Student: Which surface of the target, a muconolactone isomerase domain-containing protein from Chitinophagaceae, does this 90-residue minibinder cover?

Target: MAAYFFQIELPVFTTEMMAVVPEHRHNVNKLFSEGKLLSYSVSLNRDMIWCVINAEDEQVAMEQVIAFPLYPFFVDVTCTPLLFHNTLPSSLPGIFLN

Starting binder: MSEEERAMRELVRRLIEEGSPETREEIREAVERFSRGEISAQEAASLIIEALIPIVRGLFRERGLPTNSDEYFGVLRALIKYVRAEAAAQ

Predicted structure:
């Protein structure tokens, strides 16, 4: 298992894209719960998605991106394998922060 | 139904038959949960796609074909598009 950083470019958001968002958000939440997605960020103007996928290899990571409901609208996708991916602990009980 | 849709339907049927018993059970369960109203058609499609991707990967590897090629990802995109289109028709 390794971490793969994806940069995804989106076009100007359309009504058609907005119709897919509920399914897309559901997929993102599912991947988080399965440990396959480590982070997910969207630019303020919605023209970029940045995410980190935990996968066996780059091909498996790319398979997850292709399966994103919004994938048909993606303008560009780049993948960068990561040596590591560290984040601050989420809002967990204080014992995890100490 | 178009020729492309008929070909994809046949391909999906054959992929499911070549899957492990566990994978076939996952797909059957997704369809049943949809039928019972427990999940949406789109949620069922997502579960089915997740189950089918490893089968396609295995078939490519078995034949010595690369799984980082335009051909491989092209097959996946066509499969995903088909499964989602079937869900939207529900």
């Amino acid at each position: 298992m390794a971490a793969y950083f994806f940069q995804i470019e989106l076009p100007v958001f359309t009504t058609e894209m907005m119709a897919v968002v509920p399914e897309h958000r559901h997929n993102v939440n599912k991947l988080f719960s399965e440990g396959k997605l480590l982070s997910y960020s969207v630019s303020l103007n919605r023209d970029m998605i940045w995410c980190v996928i935990n996968a066996e290899d780059e091909q498996v990571a790319m398979e997850q991106v292709i399966a994103f409901p919004l994938y048909p609208f993606f303008v560009d996708v780049t993948c960068t394998p990561l040596l590591f991916h560290n984040t601050l602990p989420s809002s967990l009980p204080g014992i995890f922060l100490n | 139904m178009s020729e492309e849709e008929r070909a994809m339907r046949e391909l999906v049927r054959r992929l499911i038959e070549e899957g492990s018993p566990e994978t076939r059970e996952e797909i059957r369960e997704a369809v049943e949960r949809f039928s019972r109203g427990e999940i949406s058609a789109q949620e069922a499609a997502s579960l089915i796609i997740e189950a089918l991707i490893p089968i396609v990967r295995g078939l490519f590897r078995e034949r010595g074909l690369p799984t980082n090629s335009d051909e491989y990802f092209g097959v996946l995109r066509a499969l995903i598009k088909y499964v989602r289109a079937e869900a939207a028709a529900q």

Tutor: The site is mostly helical. It includes the target's polar E23, H26, N27, Q59 and E63, and its more hydrophobic M62, I66, A67, P69, Y71 and P72. All structures and binding effects here are computed, not measured. Each design mutates the best binder so far, called the reference.

Student: The starting binder has no reliable placement, so its contacts are unknown. How would you describe the impact of L47E+I49V+L76A?

Tutor: Negative, most likely. These mutations in helices 3 and 4 trim hydrophobic surface, but the binder remains unplaced, so no contacts explain the result.

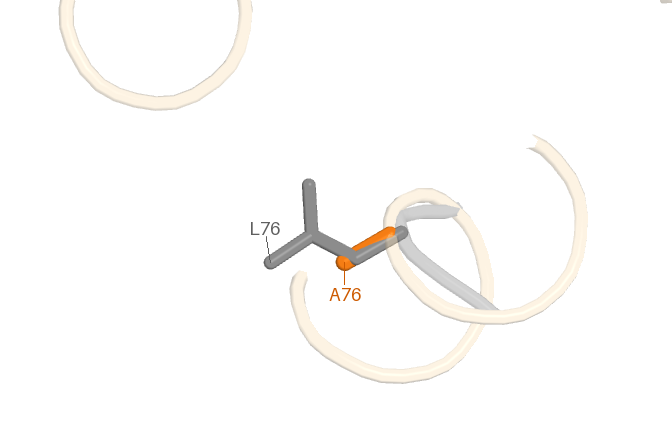
L76A, with the old binder overlaid on the new pose and no target residue near enough to draw; close-ups show old side chains gray, new ones orange and target residues blue. These views use one predicted model apiece and draw its polar contacts as dashes; a bond that most other predictions lack is treated as absent in the text.

Student: Would R57W+N68Q, in helix 3 and the following loop, be a step backward?

Tutor: Yes, predicted binding worsens. The placement stays uncertain, and so does the cause.

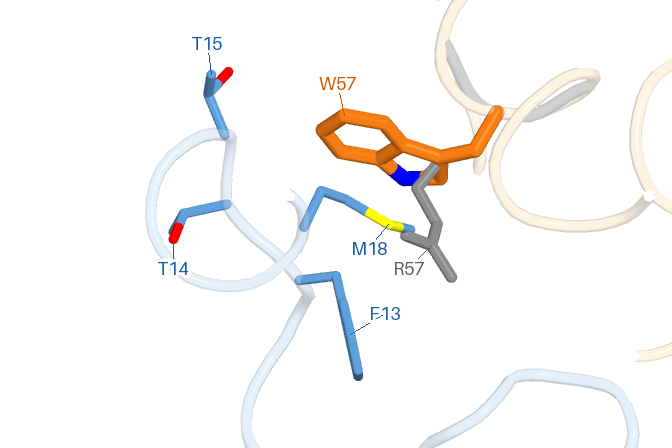
R57W with target F13, T14, T15 and M18, the old binder overlaid on the new pose.

Student: What consequence does Y72K+R84F, in helix 4, have?

Tutor: Binding is expected to weaken, again with no dependable interface to interpret.

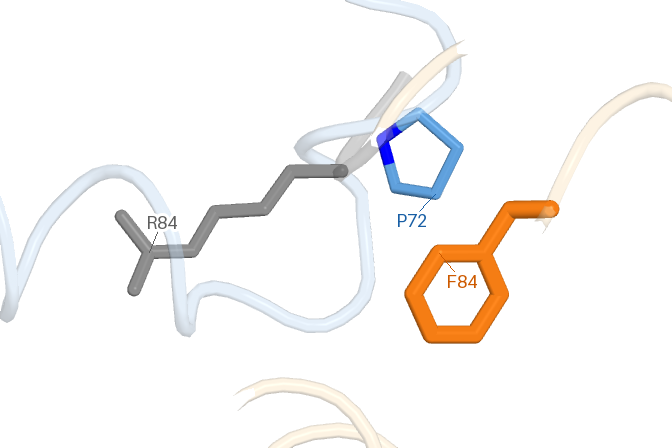
R84F with target P72, the old binder overlaid on the new pose.

Student: Is L76K+R77M, also in helix 4, harmful or helpful?

Tutor: Harmful, by prediction. Moving the positive charge back one position yields no settled complex.

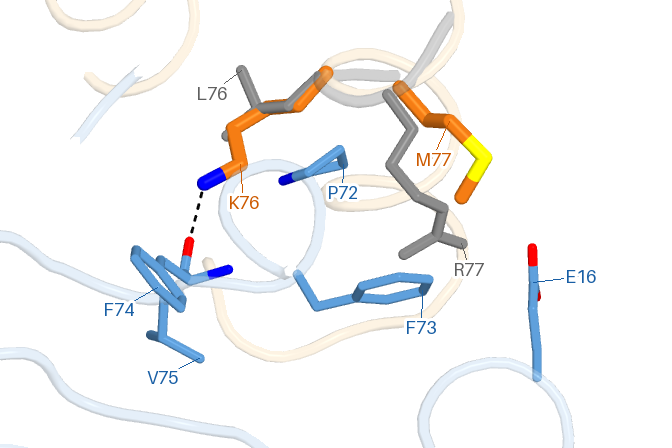
L76K+R77M with target E16 and P72 through V75, the old binder overlaid on the new pose.

Student: Tell me if E3A+I53F+Y72F, in helices 1, 3 and 4, compromises binding.

Tutor: Yes, modelled binding is compromised, with no trustworthy contacts to say why. The starting binder remains the reference.

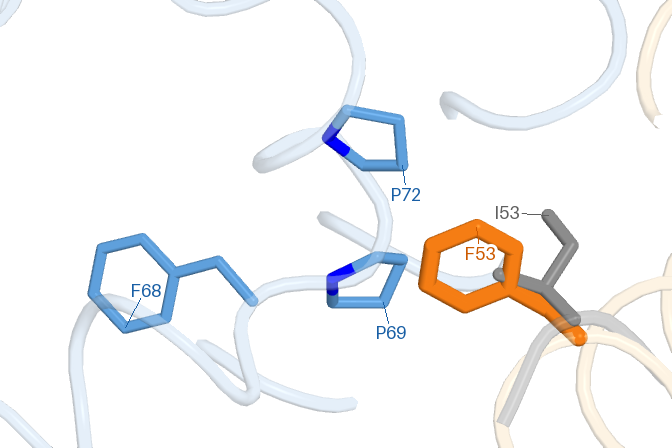
I53F with target F68, P69 and P72, the old binder overlaid on the new pose.

Student: Evaluate S46T+E50K, in helix 3: better binder, worse binder, or equivalent?

Tutor: A better predicted binder, and the new reference. It now has a definite placement: K50 hydrogen-bonds to target N27, while T46 grazes target E23, N27, A67 and P69. Lysine supplies a donor that glutamate lacks and may suit this rather acidic site, though neither mutation is tested alone.

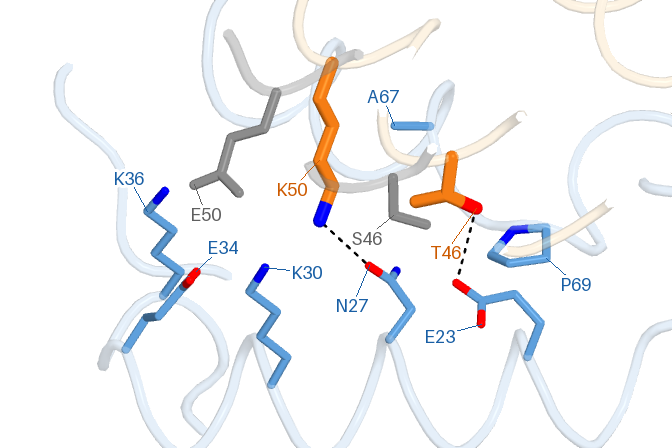
S46T+E50K with target residues including E23, N27, K30, A67 and P69.

Student: In helix 4, G74 has no lasting target contact and I80 rests against target I66. What is the impact of G74D+I80A?

Tutor: Strongly positive, most likely, and this becomes the reference. D74 stays out of steady contact and A80 only brushes target I66, but the binder's L76 and R77 now pack against that residue. A smaller side chain may let the helix settle closer, although D74 could contribute indirectly.

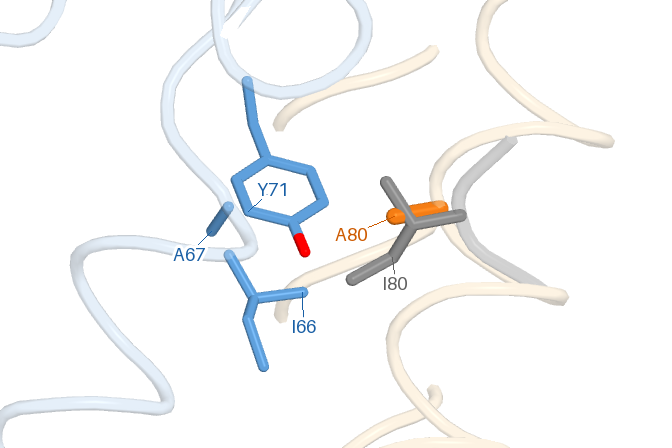
I80A with target I66, A67 and Y71.

Student: The binder's loop residue S20 and helix 3 residue P54 make no consistent contact, while K81 in helix 4 leans on target P72. Would S20D+P54R+K81R be a step backward?

Tutor: No, a predicted step forward, and all three carry into the reference. R81 hydrogen-bonds to the backbone of target P72, while D20 and R54 remain uninvolved. The binder's N68 and L76 gain packing on target Q59 and E63 respectively, and its T67 loses a hydrogen bond to that Q59. Arginine's reach may help, as may removing a proline from a helix.

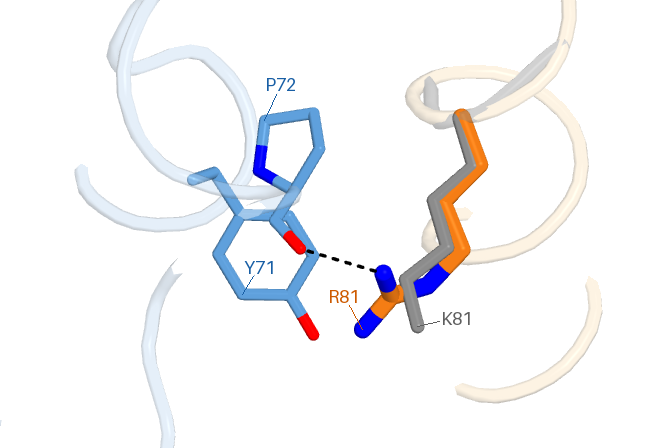
K81R with target Y71 and P72.

Student: I53, in helix 3, lies against target E63, and R81 has that backbone bond. What consequence does I53M+R81L have?

Tutor: Essentially none; predicted binding is about the same, so the reference stays. M53 reaches target E63 and I66, L81 packs against target Y71 and P72, and the binder's L76 leaves target I66. New packing may offset the lost contacts.

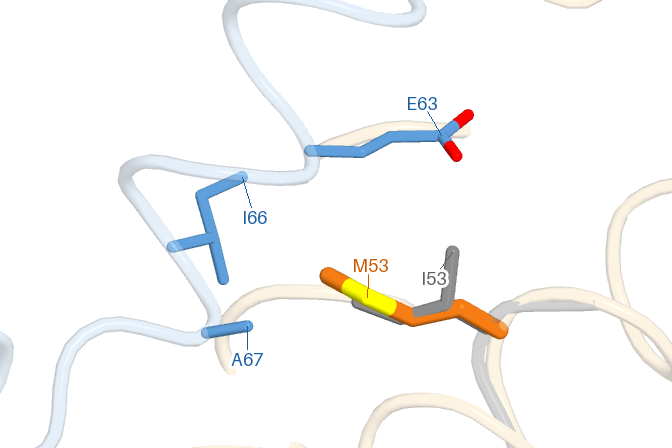
I53M with target E63, I66 and A67.

Student: R77 lies along target I66 and Y71, a turn from R81 and its bond to target P72. Is R77Q+R81P harmful or helpful?

Tutor: Harmful, in the model. Q77 keeps target I66 but loses Y71, and P81 meets target Y71 and P72 without the hydrogen bond. Since the design with L81 tolerates losing that bond, the shorter Q77 or proline's strain on the helix seems a likelier cause.

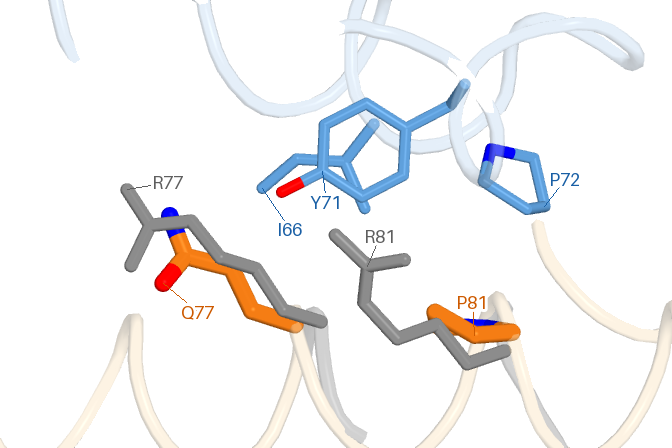
R77Q+R81P with target I66, Y71 and P72.

Student: D20 has no regular partner, T46 now hydrogen-bonds to target E23, and R77 covers target I66 and Y71. Tell me if D20S+T46S+R77E compromises binding.

Tutor: Yes, predicted binding is severely compromised, and the binder no longer docks convincingly. Serine lacks the methyl that may orient threonine, and E77 brings negative charge toward an acidic site. Either could matter, whereas earlier references dock with S20.

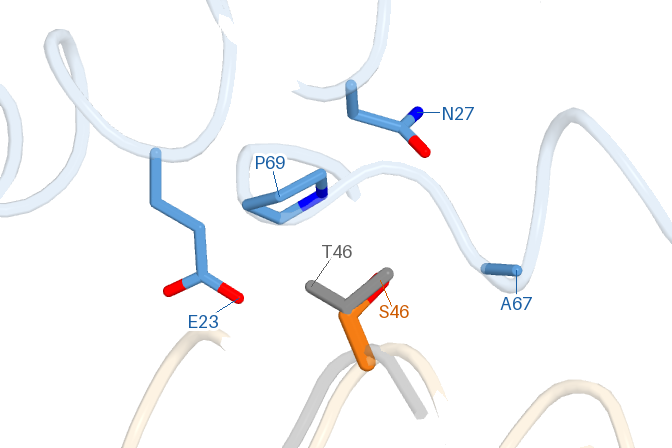
T46S with target E23, N27, A67 and P69.

Student: L47 skims target K30, and L76 sits against target E63 and I66. Is L47D+L76I better, worse or equivalent?

Tutor: Far worse, as computed. D47 still skims target K30, and I76 keeps target I66 but loses E63. That modest change hardly explains the drop; perhaps it matters that both replacements favor helices less than leucine does.

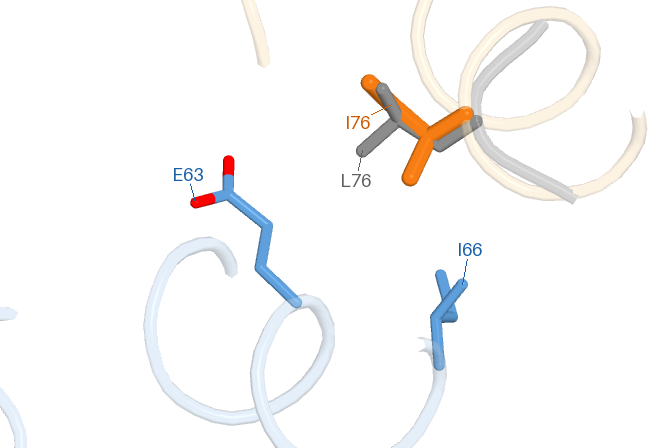
L76I with target E63 and I66.

Student: T46 bonds to target E23, L76 contacts target E63 and I66, and R81 bonds to target P72. How would you describe the impact of T46Q+L76V+R81A?

Tutor: Very negative, most likely. No reliable placement survives, possibly because contacts on both interface helices are disturbed together.

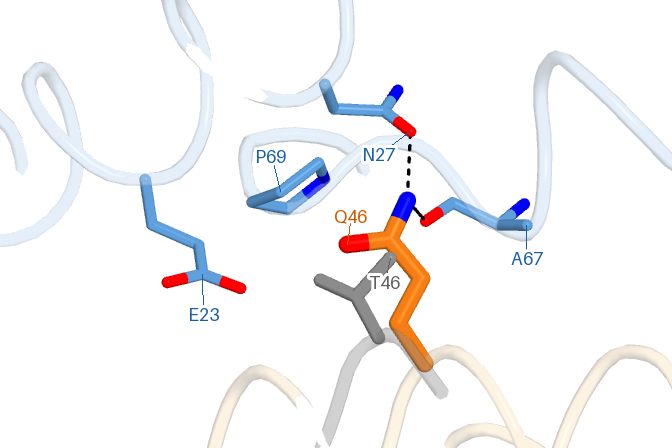
T46Q with target E23, N27, A67 and P69.

Student: Q42, in helix 3, touches target E23, while R77 and R81 hold target I66, Y71 and P72. Would Q42E+R77Q+R81Y be a step backward?

Tutor: Yes, predicted binding worsens sharply, and the docking becomes uncertain. E42 may repel target E23, and removing both arginines makes the binder more negative still.

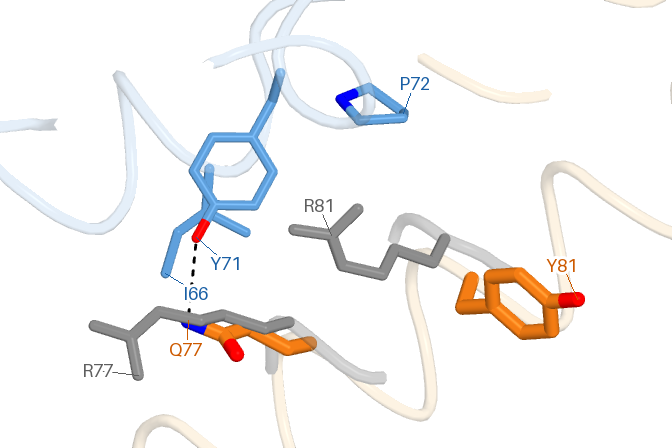
R77Q+R81Y with target I66, Y71 and P72.

Student: E43, in helix 3, packs against the target's H26 and like-charged E23, hydrogen-bonding to the histidine. R84 bonds to the backbone of target A67 and lies on target P69 and P72. What consequence does E43N+R84I have?

Tutor: Binding is expected to become much weaker, with no clear placement left. Isoleucine cannot make arginine's side-chain hydrogen bond, and asparagine may fit less well beside target H26. Their effects cannot be separated.

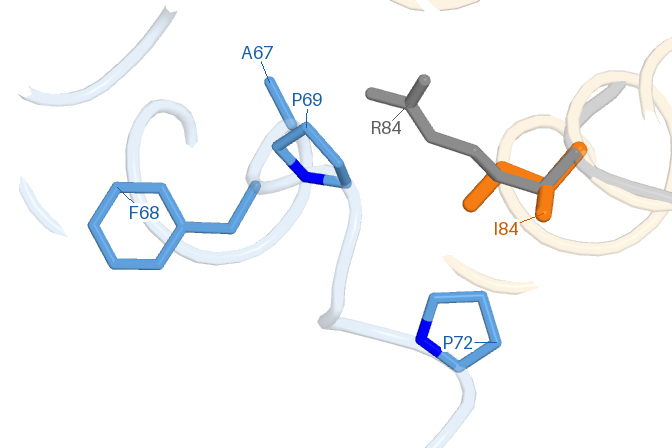
R84I with target A67, F68, P69 and P72, the variant overlaid on the earlier design's pose.

Student: F73, in helix 4, nestles among target Q59, M62 and I66, and E43 holds target H26. Is E43K+F73L harmful or helpful?

Tutor: Very harmful, by prediction, and the complex loses its defined arrangement. Lysine might attract target E23, but losing the bond to target H26, the broad aromatic ring, or both may outweigh that.

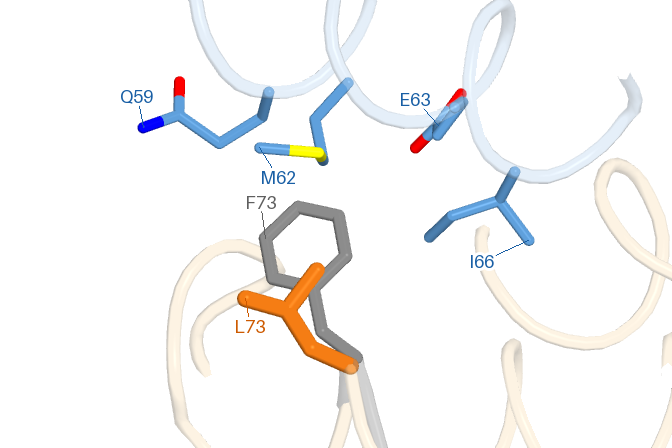
F73L with target Q59, M62, E63 and I66, the variant overlaid on the earlier design's pose.

Student: With E43 against target E23 and H26, and I53 against target E63, tell me if E43D+I53L compromises binding.

Tutor: Yes, modelled binding suffers. D43 still sits against target E23 and bonds to target H26, but no longer packs on the histidine. L53 adds contact with target I66. The binder's S40 replaces T46 in bonding to target E23, and its Y72 loses packing on target E63. Even these conservative changes seem to shift the fit.

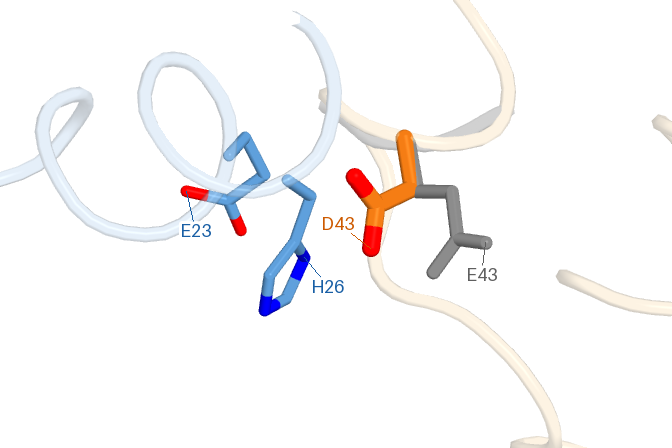
E43D with target E23 and H26.

Student: Which design is best overall?

Tutor: The reference carrying S20D+S46T+E50K+P54R+G74D+I80A+K81R, which is predicted to bind far better than the start, with a confidently modelled interface.

Final binder: MSEEERAMRELVRRLIEEGDPETREEIREAVERFSRGEISAQEAATLIIKALIRIVRGLFRERGLPTNSDEYFDVLRALARYVRAEAAAQ

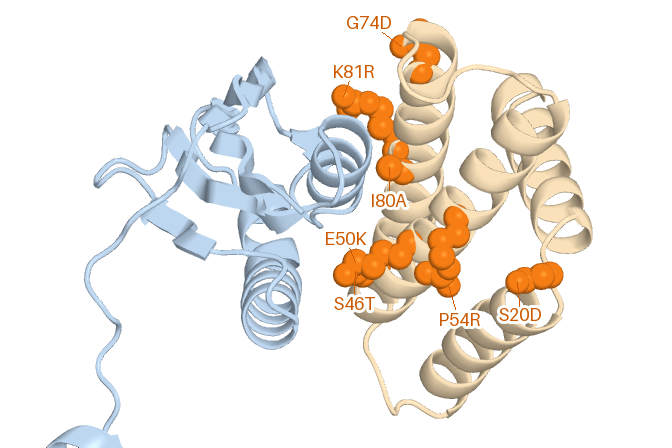
The whole final complex, target pale blue and binder pale orange, with side chains that differ from the start as orange spheres.

Student: What does this target want from a binder?

Tutor: The predictions favor polar partners on helix 3: E43 for target H26, T46 for target E23, K50 for target N27, and R57 for a salt bridge with target E63. Hydrophobic I49 and I53 rest on target A67 and E63.

On helix 4, they favor Y72 bonding to target E63, and aromatic F73, leucine at 76 and long R77 around target I66, with small A80 apparently leaving room. R81 and R84 bond to the target's backbone at P72 and A67, though leucine at 81 is tolerated alongside I53M.

They disfavor added acids at binder positions 42, 47 and 77, beta-branched residues at 76, proline at 81, and replacing E43, T46, F73, R77 or R84. These warnings all come from combined mutations, so each is tentative for any single position.